The target was a TetR family transcriptional regulator from Pseudonocardiaceae.

Target sequence: MIHDMGGKYHHGDLRAELVRVSLDLIAEQGLGAFSVAEVARRAKVSPGAPYRHFPDKESLLAAIAAKVACQLADRVHDAIEAESEPVAALAAAAGAYTKYLIERRAGMNIIYSDGLQGPEHAALHEQTRRLTDQFVMLCLTIADRPEDGLELMEQLFTQAHGYGTFYLDGVFTKQGYSTEVVVRKSVEAARAAIEGRTKM

Starting binder: GLTEEEKEETLELFKEMFVLLAENYGLSLNDPDDVEYLFGLIRRWVEMMAGEMTEEEYEQQIEILEDFREAVIEAVEAAQ

The predicted pose of the binder on its target:
Amino acid sequence: MIHDMGGKYHHGDLRAELVRVSLDLIAEQGLGAFSVAEVARRAKVSPGAPYRHFPDKESLLAAIAAKVACQLADRVHDAIEAESEPVAALAAAAGAYTKYLIERRAGMNIIYSDGLQGPEHAALHEQTRRLTDQFVMLCLTIADRPEDGLELMEQLFTQAHGYGTFYLDGVFTKQGYSTEVVVRKSVEAARAAIEGRTKM
Amino acid sequence: GLTEEEKEETLELFKEMFVLLAENYGLSLNDPDDVEYLFGLIRRWVEMMAGEMTEEEYEQQIEILEDFREAVIEAVEAAQ
């Protein structure tokens, strides 16, 4: 509940603030720089305050991963809705993944982090399913056989992630590619992969 | 309407999808909630493919899927 929005600081939603700060920290410095102490410092709360909402680092990471999956699912949804043709929609979805990964330094690397695979992380798994269902449905619609559709999905995630991580790792530095160019290359590669599997 | 051969092929396809989707999602076939989720995915796929078939064929596919779902749920419950 919003308590007082009239320009005064309030403490009503520290949990959401911690997640937002964590996402910003990861986008700026990568997952390797993430710590609960740094999140607390950036949120301008005491070092112990996050533990009132997140009993340990893993619980905070799970909330971050759920938010990443949620944001990705929303971006993928918008990319798909912008296209009227299934192949173009699926390729655009792959591009949306690449773009998000570059902008936020977050994707499958966070969603599938060690320690987050257990059933106790229901909120994360709900959002992960919402993200992957969109790819699954398009892949199954496009492919002749279900097995081929699921292999296509794996290939598309691998390619889209690869383009994003190569950009972040500086592999494309000498070429001078912008984010927009790399995303376009990811979309083009996705379309080529899709067309290669639908010629049967 | 679907021929008897086409009905058999449809059921075989649904069985293949069921197993492949369970593996892809890491879902347990001993958990009724997971089983219902998988059948929800297959139903949504049939709905997406509805433009590829007559209304009668669509209804026949949904009937086959529902019969399959009932059989699987019954088997899971019997094993509990």
């Amino acid at each position: 509940m919003i308590h007082d929005m009239g320009g005064k600081y309030h403490h009503g939603d520290l949990r959401a603030e911690l997640v937002r700060v964590s996402l910003d920290l990861i986008a700026e410095q990568g997952l390797g720089a993430f710590s609960v102490a740094e999140v607390a410092r950036r949120a301008k709360v005491s070092p112990g305050a996050p533990y009132r909402h997140f009993p340990d680092k893993e619980s905070l990471l799970a909330a971050i991963a759920a938010k990443v999956a949620c944001q990705l699912a929303d971006r993928v949804h918008d990319a798909i809705e912008a296209e009227s043709e299934p192949v173009a929609a699926l390729a655009a979805a792959a591009g949306a993944y690449t773009k998000y990964l570059i902008e936020r330094r977050a994707g499958m690397n966070i969603i599938y982090s060690d320690g987050l695979q257990g059933p106790e992380h229901a909120a994360l798994h709900e959002q992960t399913r919402r993200l992957t269902d969109q790819f699954v449905m398009l892949c199954l619609t496009i492919a002749d056989r279900p097995e081929d559709g699921l292999e296509l999905m794996e290939q598309l995630f691998t390619q889209a992630h690869g383009y994003g991580t190569f950009y972040l790792d500086g592999v494309f530095t000498k070429q001078g590619y912008s984010t927009e160019v790399v995303v376009r290359k990811s979309v083009e590669a996705a379309r080529a992969a899709i067309e290669g599997r639908t010629k049967m | 309407g679907l021929t008897e051969e086409e009905k058999e092929e449809t059921l075989e396809l649904f069985k293949e999808m069921f197993v492949l989707l369970a593996e892809n999602y890491g879902l347990s076939l001993n958990d009724p909630d997971d089983v219902e989720y998988l059948f929800g995915l297959i139903r949504r796929w049939v709905e997406m493919m509805a433009g590829e078939m007559t209304e009668e064929e669509y209804e026949q596919q949904i009937e086959i899927l529902e019969d399959f779902r009932e059989a699987v749920i019954e088997a899971v419950e019997a094993a509990q």

Every structure and outcome here was computed, and none was measured.

## Mutant 1: position 44

We begin with R44->K, which ranked about level with the parent sequence, the best binder so far. On the binder's second helix, R44 lay against the target's M137, and lysine did the same. Both have a long hydrocarbon stem, which may be all this contact needed. The parent kept its arginine.

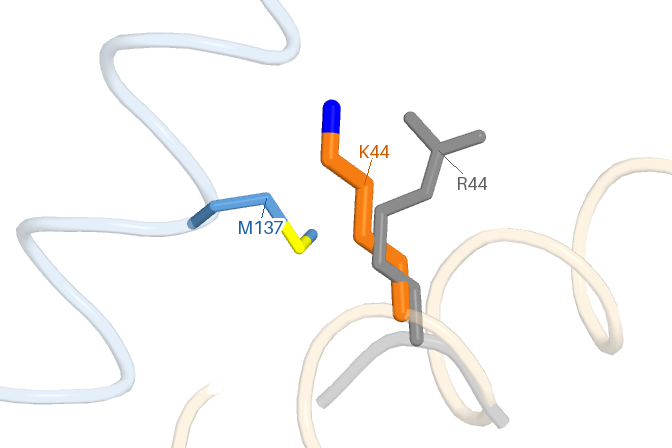
R44->K beside the target's M137, with the old side chain in gray, the new one in orange and target residues in blue. These views use one predicted model apiece and draw its polar contacts as dashes; the discussion ignores those that don't recur across predictions.

## Mutant 2: positions 13 and 37

Together, L13->S and Y37->V ranked lower. L13, on the binder's first helix, had rested on the target's P146. Y37, on the second, had leaned against the target's R129 and hydrogen-bonded to D133. Serine offers little nonpolar surface and valine cannot make that bond, so either could have been responsible. The mutant had no reliable predicted placement.

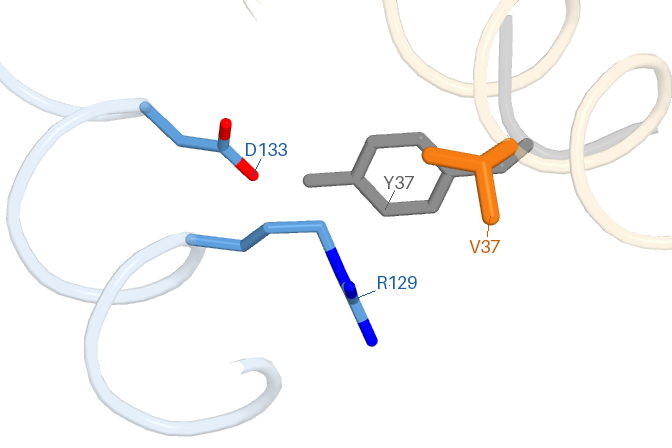
Y37->V with the target's R129 and D133.

## Mutant 3: positions 24, 25 and 27

Next came N24->V, Y25->S and L27->K, and the trio ranked lower. In the parent, N24 met the target's L150, while the loop residue L27 only grazed its R129. Y25 lay across the target's R129, D133 and V136, with a hydrogen bond to D133. Losing that ring is a plausible cause, but three residues changed at once, and the resulting complex was too uncertain to read.

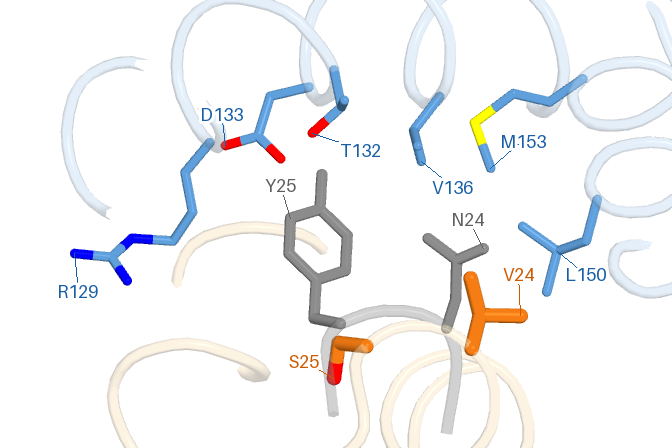
Y25->S and N24->V near the target's R129, D133, V136 and L150.

## Mutant 4: positions 16 and 21

The mutant carrying E16->D and L21->K ranked below the parent sequence. On the first helix, E16 had just brushed the target's R145, whereas L21 sat against its L140 and L150. A charged lysine between two leucines would probably be costly, although no dependable structure emerged and the aspartate may have contributed.

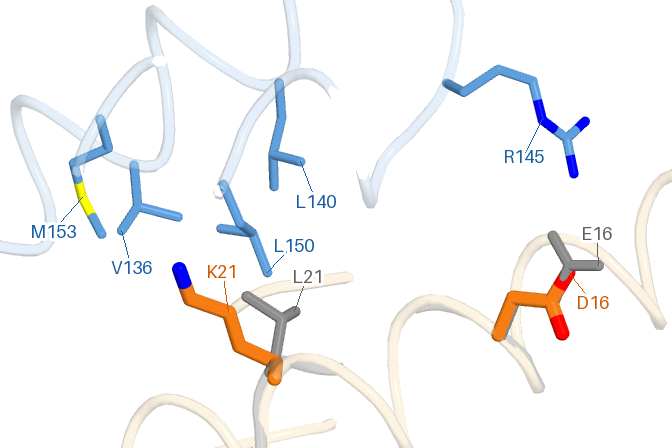
L21->K and E16->D, laid onto the parent's pose, near the target's L140, R145 and L150.

## Mutant 5: positions 21 and 41

With L21->I and L41->K, the ranking hardly moved. Isoleucine kept the contact with the target's L140 but lost L150. On the second helix, L41 had touched the target's D133 and M137; lysine gave up M137 and formed a salt bridge with D133. The binder's Y25 also lost touch with the target's V136. Gains and losses may have cancelled, and neither mutation was kept.

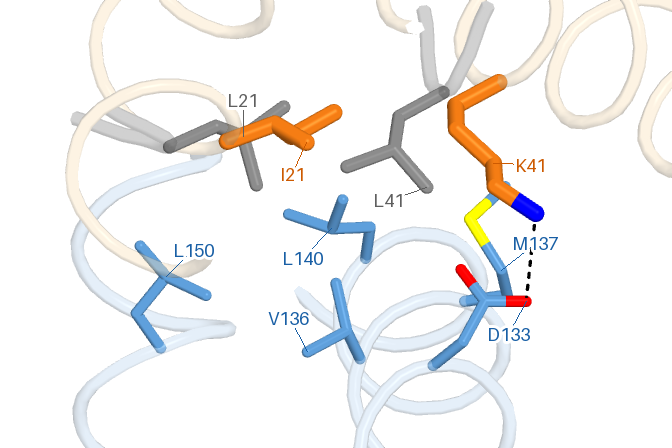
L41->K and L21->I with the target's D133, M137, L140 and L150.

## Mutant 6: positions 21, 34 and 37

L21->F, D34->K and Y37->F ranked lower as a group, with no clear position on the target. Each had a possible cost. A bulky ring replaced the leucine beside the target's L140 and L150, a positive charge replaced an aspartate at the fringe of its R129, and the binder's Y37 lost the hydroxyl suited to bonding with D133. We cannot separate those effects.

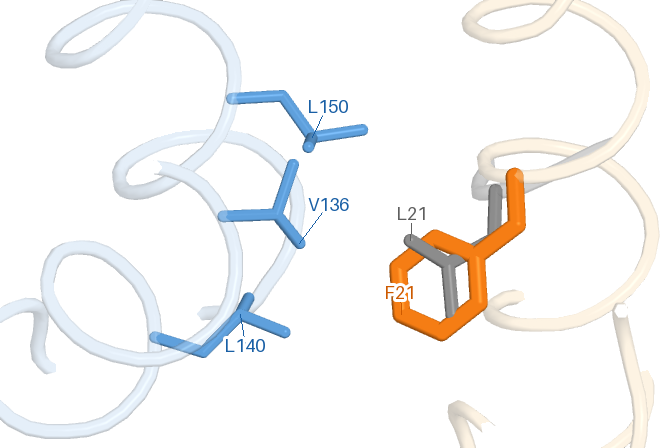
L21->F with the target's V136, L140 and L150.

## Mutant 7: position 17

A single mutation, M17->F, also ranked lower. This first-helix methionine had nestled against the target's P146. Phenylalanine is nonpolar too, but broad and rigid, so the site may have needed a side chain that could bend. That remains an inference, since the mutant could not be placed with confidence.

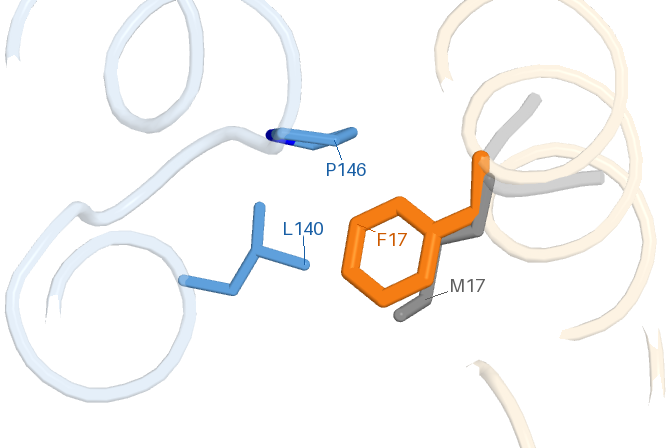
M17->F beside the target's L140 and P146.

## Mutant 8: positions 20, 37 and 41

Combining L20->N, Y37->Q and L41->I gave a lower rank. The binder's L20 had covered the target's P146 and E147, and asparagine is a poor substitute for that greasy surface. The other mutations removed the ring beside the target's R129 and reshaped the side chain facing D133 and M137. Without a trustworthy complex, no single cause stood out.

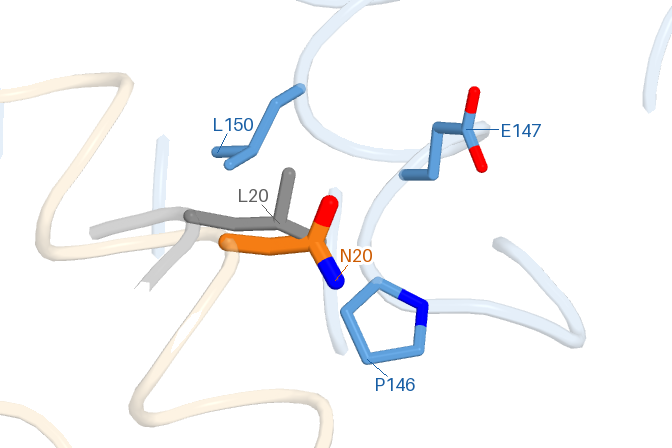
L20->N with the target's P146, E147 and L150.

## Mutant 9: position 16

Now take E16->R, which ranked far higher. The binder's glutamate had made only glancing contact with the target's R145. Arginine formed a salt bridge with the target's E147, even though it also brought a positive charge near R145. Trading an acid for a base near E147 plausibly outweighed that repulsion. This mutant became the parent sequence.

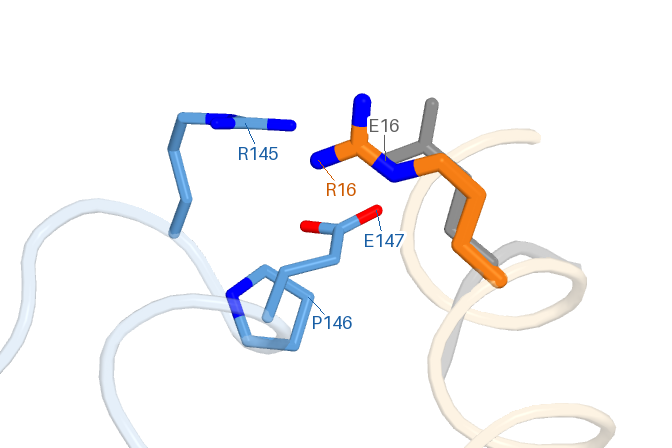
E16->R with the target's R145, P146 and E147.

## Mutant 10: position 25

Y25->F ranked far below the new parent. The binder's tyrosine had spanned the target's R129, D133 and V136, and phenylalanine lacks only its hydroxyl. The mutant's placement became unreliable, which suggests that the hydrogen bond to D133 helped hold the interface together. The ring alone was not enough.

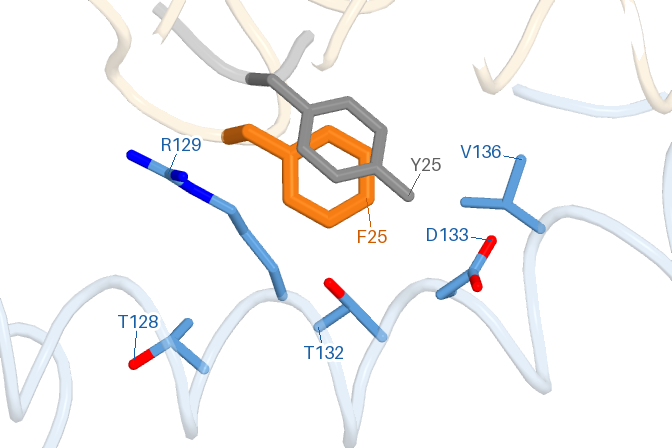
Y25->F among the target's R129, T132, D133 and V136.

## Mutant 11: positions 16, 20 and 25

R16->K, L20->T and Y25->H together ranked far lower. They altered the binder's salt bridge partner for the target's E147, shrank the side chain over P146, and replaced the tyrosine bonded to D133. Histidine can hydrogen-bond, but has a shorter reach. No convincing complex was predicted, and any of the three might have contributed.

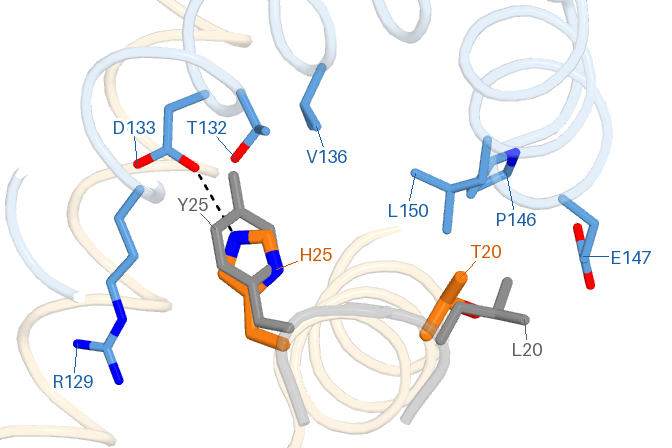
Y25->H and L20->T near the target's R129, D133, P146 and E147.

## Mutant 12: position 21

On its own, L21->I ranked lower. Both the parent's leucine and the new isoleucine touched the target's L140, so that contact did not explain the drop. The binder did settle into a different pose, perhaps because isoleucine branches closer to the helix backbone.

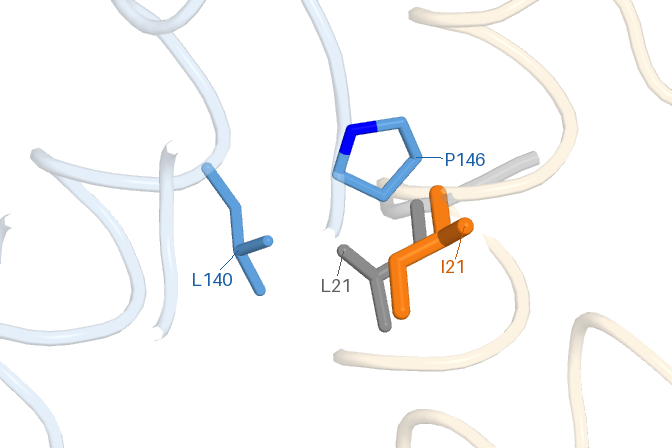
L21->I near the target's L140 and P146, with the old binder laid onto the new pose.

## Mutant 13: position 16

R16->K, this time alone, ranked far lower. Yet lysine retained the salt bridge with the target's E147, touched P146, and no longer sat close to R145. Those contacts did not account for the result. Arginine's broader charged head may have mattered; a positive charge by itself was evidently insufficient.

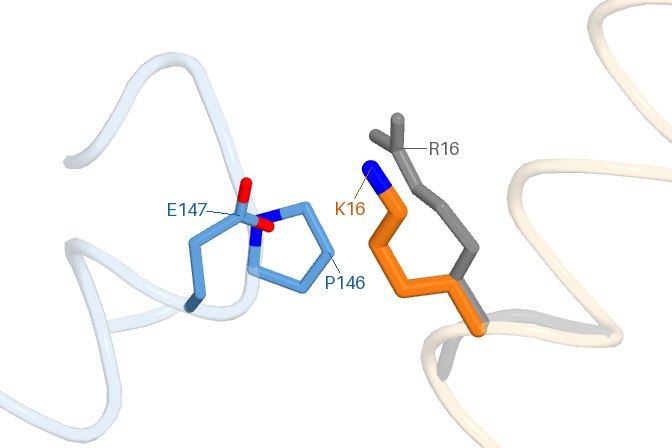
R16->K with the target's P146 and E147.

## Mutant 14: positions 23 and 45

The pair E23->R and W45->Y ranked higher. Binder position 23 had no stable contact with the target before or after. On the second helix, W45 had lain against the target's L140 and hydrogen-bonded to its backbone. Tyrosine lost that bond but touched both L140 and T141, and the binder's M48 also reached T141. The smaller ring may have allowed a snugger fit, though the charge reversal could have helped too. Both mutations entered the parent sequence.

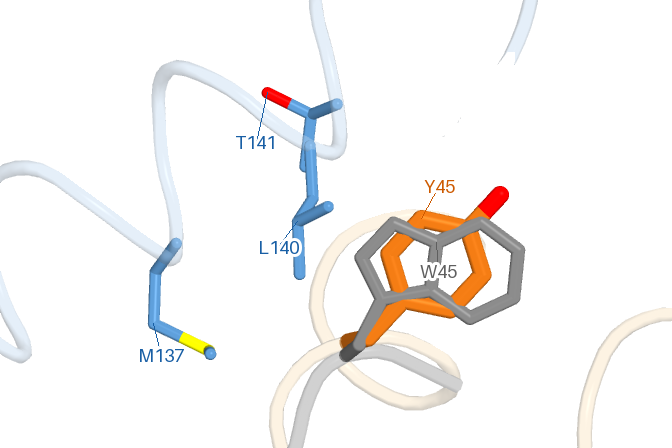
W45->Y with the target's M137, L140 and T141.

## Mutant 15: positions 24, 41 and 77

N24->Q, L41->R and E77->K ranked higher again. Where the binder's N24 had pressed against the target's L150, glutamine only skimmed T132, V136, L150 and M153. Arginine at binder position 41 left the target's M137 and formed a salt bridge with D133. Position 77, on the third helix, had no lasting target contact in either form.

The neighbours shifted as well. The binder's L20 gained the target's L150 and L27 gained R129, while L21 lost L140, and Y37 lost both R129 and its bond to D133. The salt bridge is a tempting explanation, but lysine made one in mutant 5 without a net gain, and arginine was never tested alone. All three mutations were carried forward.

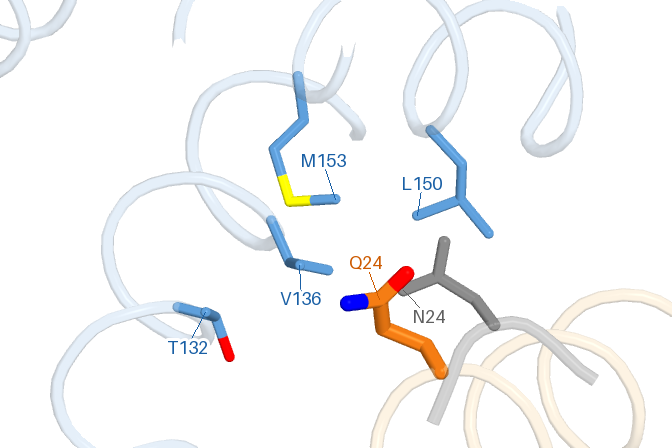
N24->Q with the target's T132, V136, L150 and M153.

## Mutant 16: position 39

F39->I ranked neither clearly higher nor lower. Neither side chain at this second-helix position made consistent contact with the target, which fits the lack of effect. The parent sequence stayed as it was.

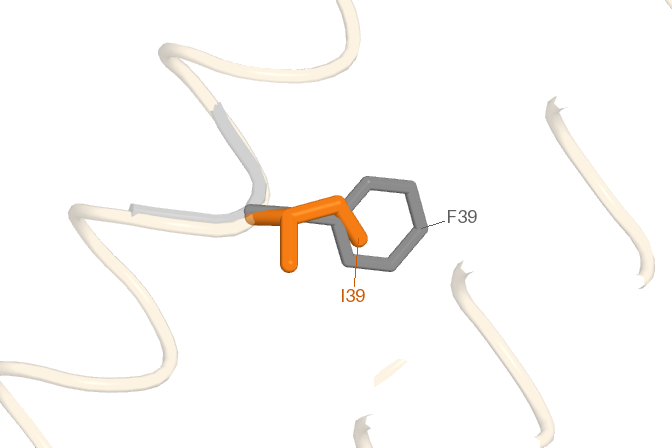
F39->I, with no target residue close enough to be drawn.

## The design and the target's preferences

The best design was mutant 15, carrying E16->R, E23->R, N24->Q, L41->R, W45->Y and E77->K. It ranked far higher than the starting binder, and its interface was confidently predicted.

Final binder: GLTEEEKEETLELFKRMFVLLARQYGLSLNDPDDVEYLFGRIRRYVEMMAGEMTEEEYEQQIEILEDFREAVIEAVKAAQ

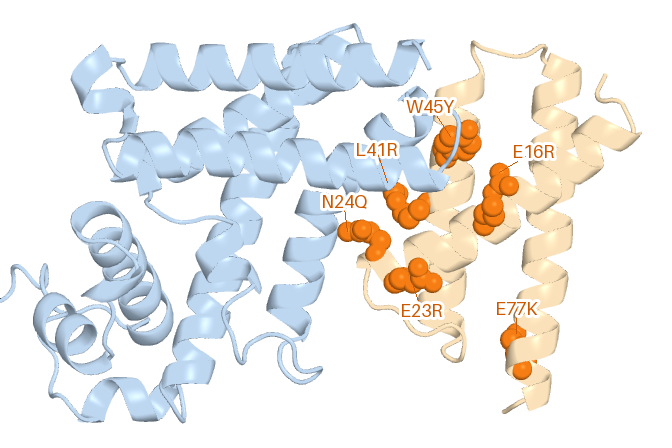
The whole final complex, with the target in pale blue, the binder in pale orange and side chains that differ from the start as orange spheres.

So what did the predictions favor? Around the target's L140, P146 and L150, they favored nonpolar side chains from the binder's first helix: L13, a flexible M17, and L20. At the target's D133, they favored the binder's Y25 with its hydroxyl, joined by R41, while L27 met the nearby R129. Along the target's M137 to T141, the best design used long or aromatic side chains: R44, Y45, M48 and M49, with lysine tolerated at 44. Arginine was strongly preferred at binder position 16, although its salt bridge to the target's E147 was not among the final design's main contacts.

The substitutions to avoid, by these predictions, were phenylalanine at binder positions 17 or 25, lysine for arginine at 16, and isoleucine alone at 21. Small or polar replacements at 13 and 20 also accompanied lower ranks, though only in combination with other mutations.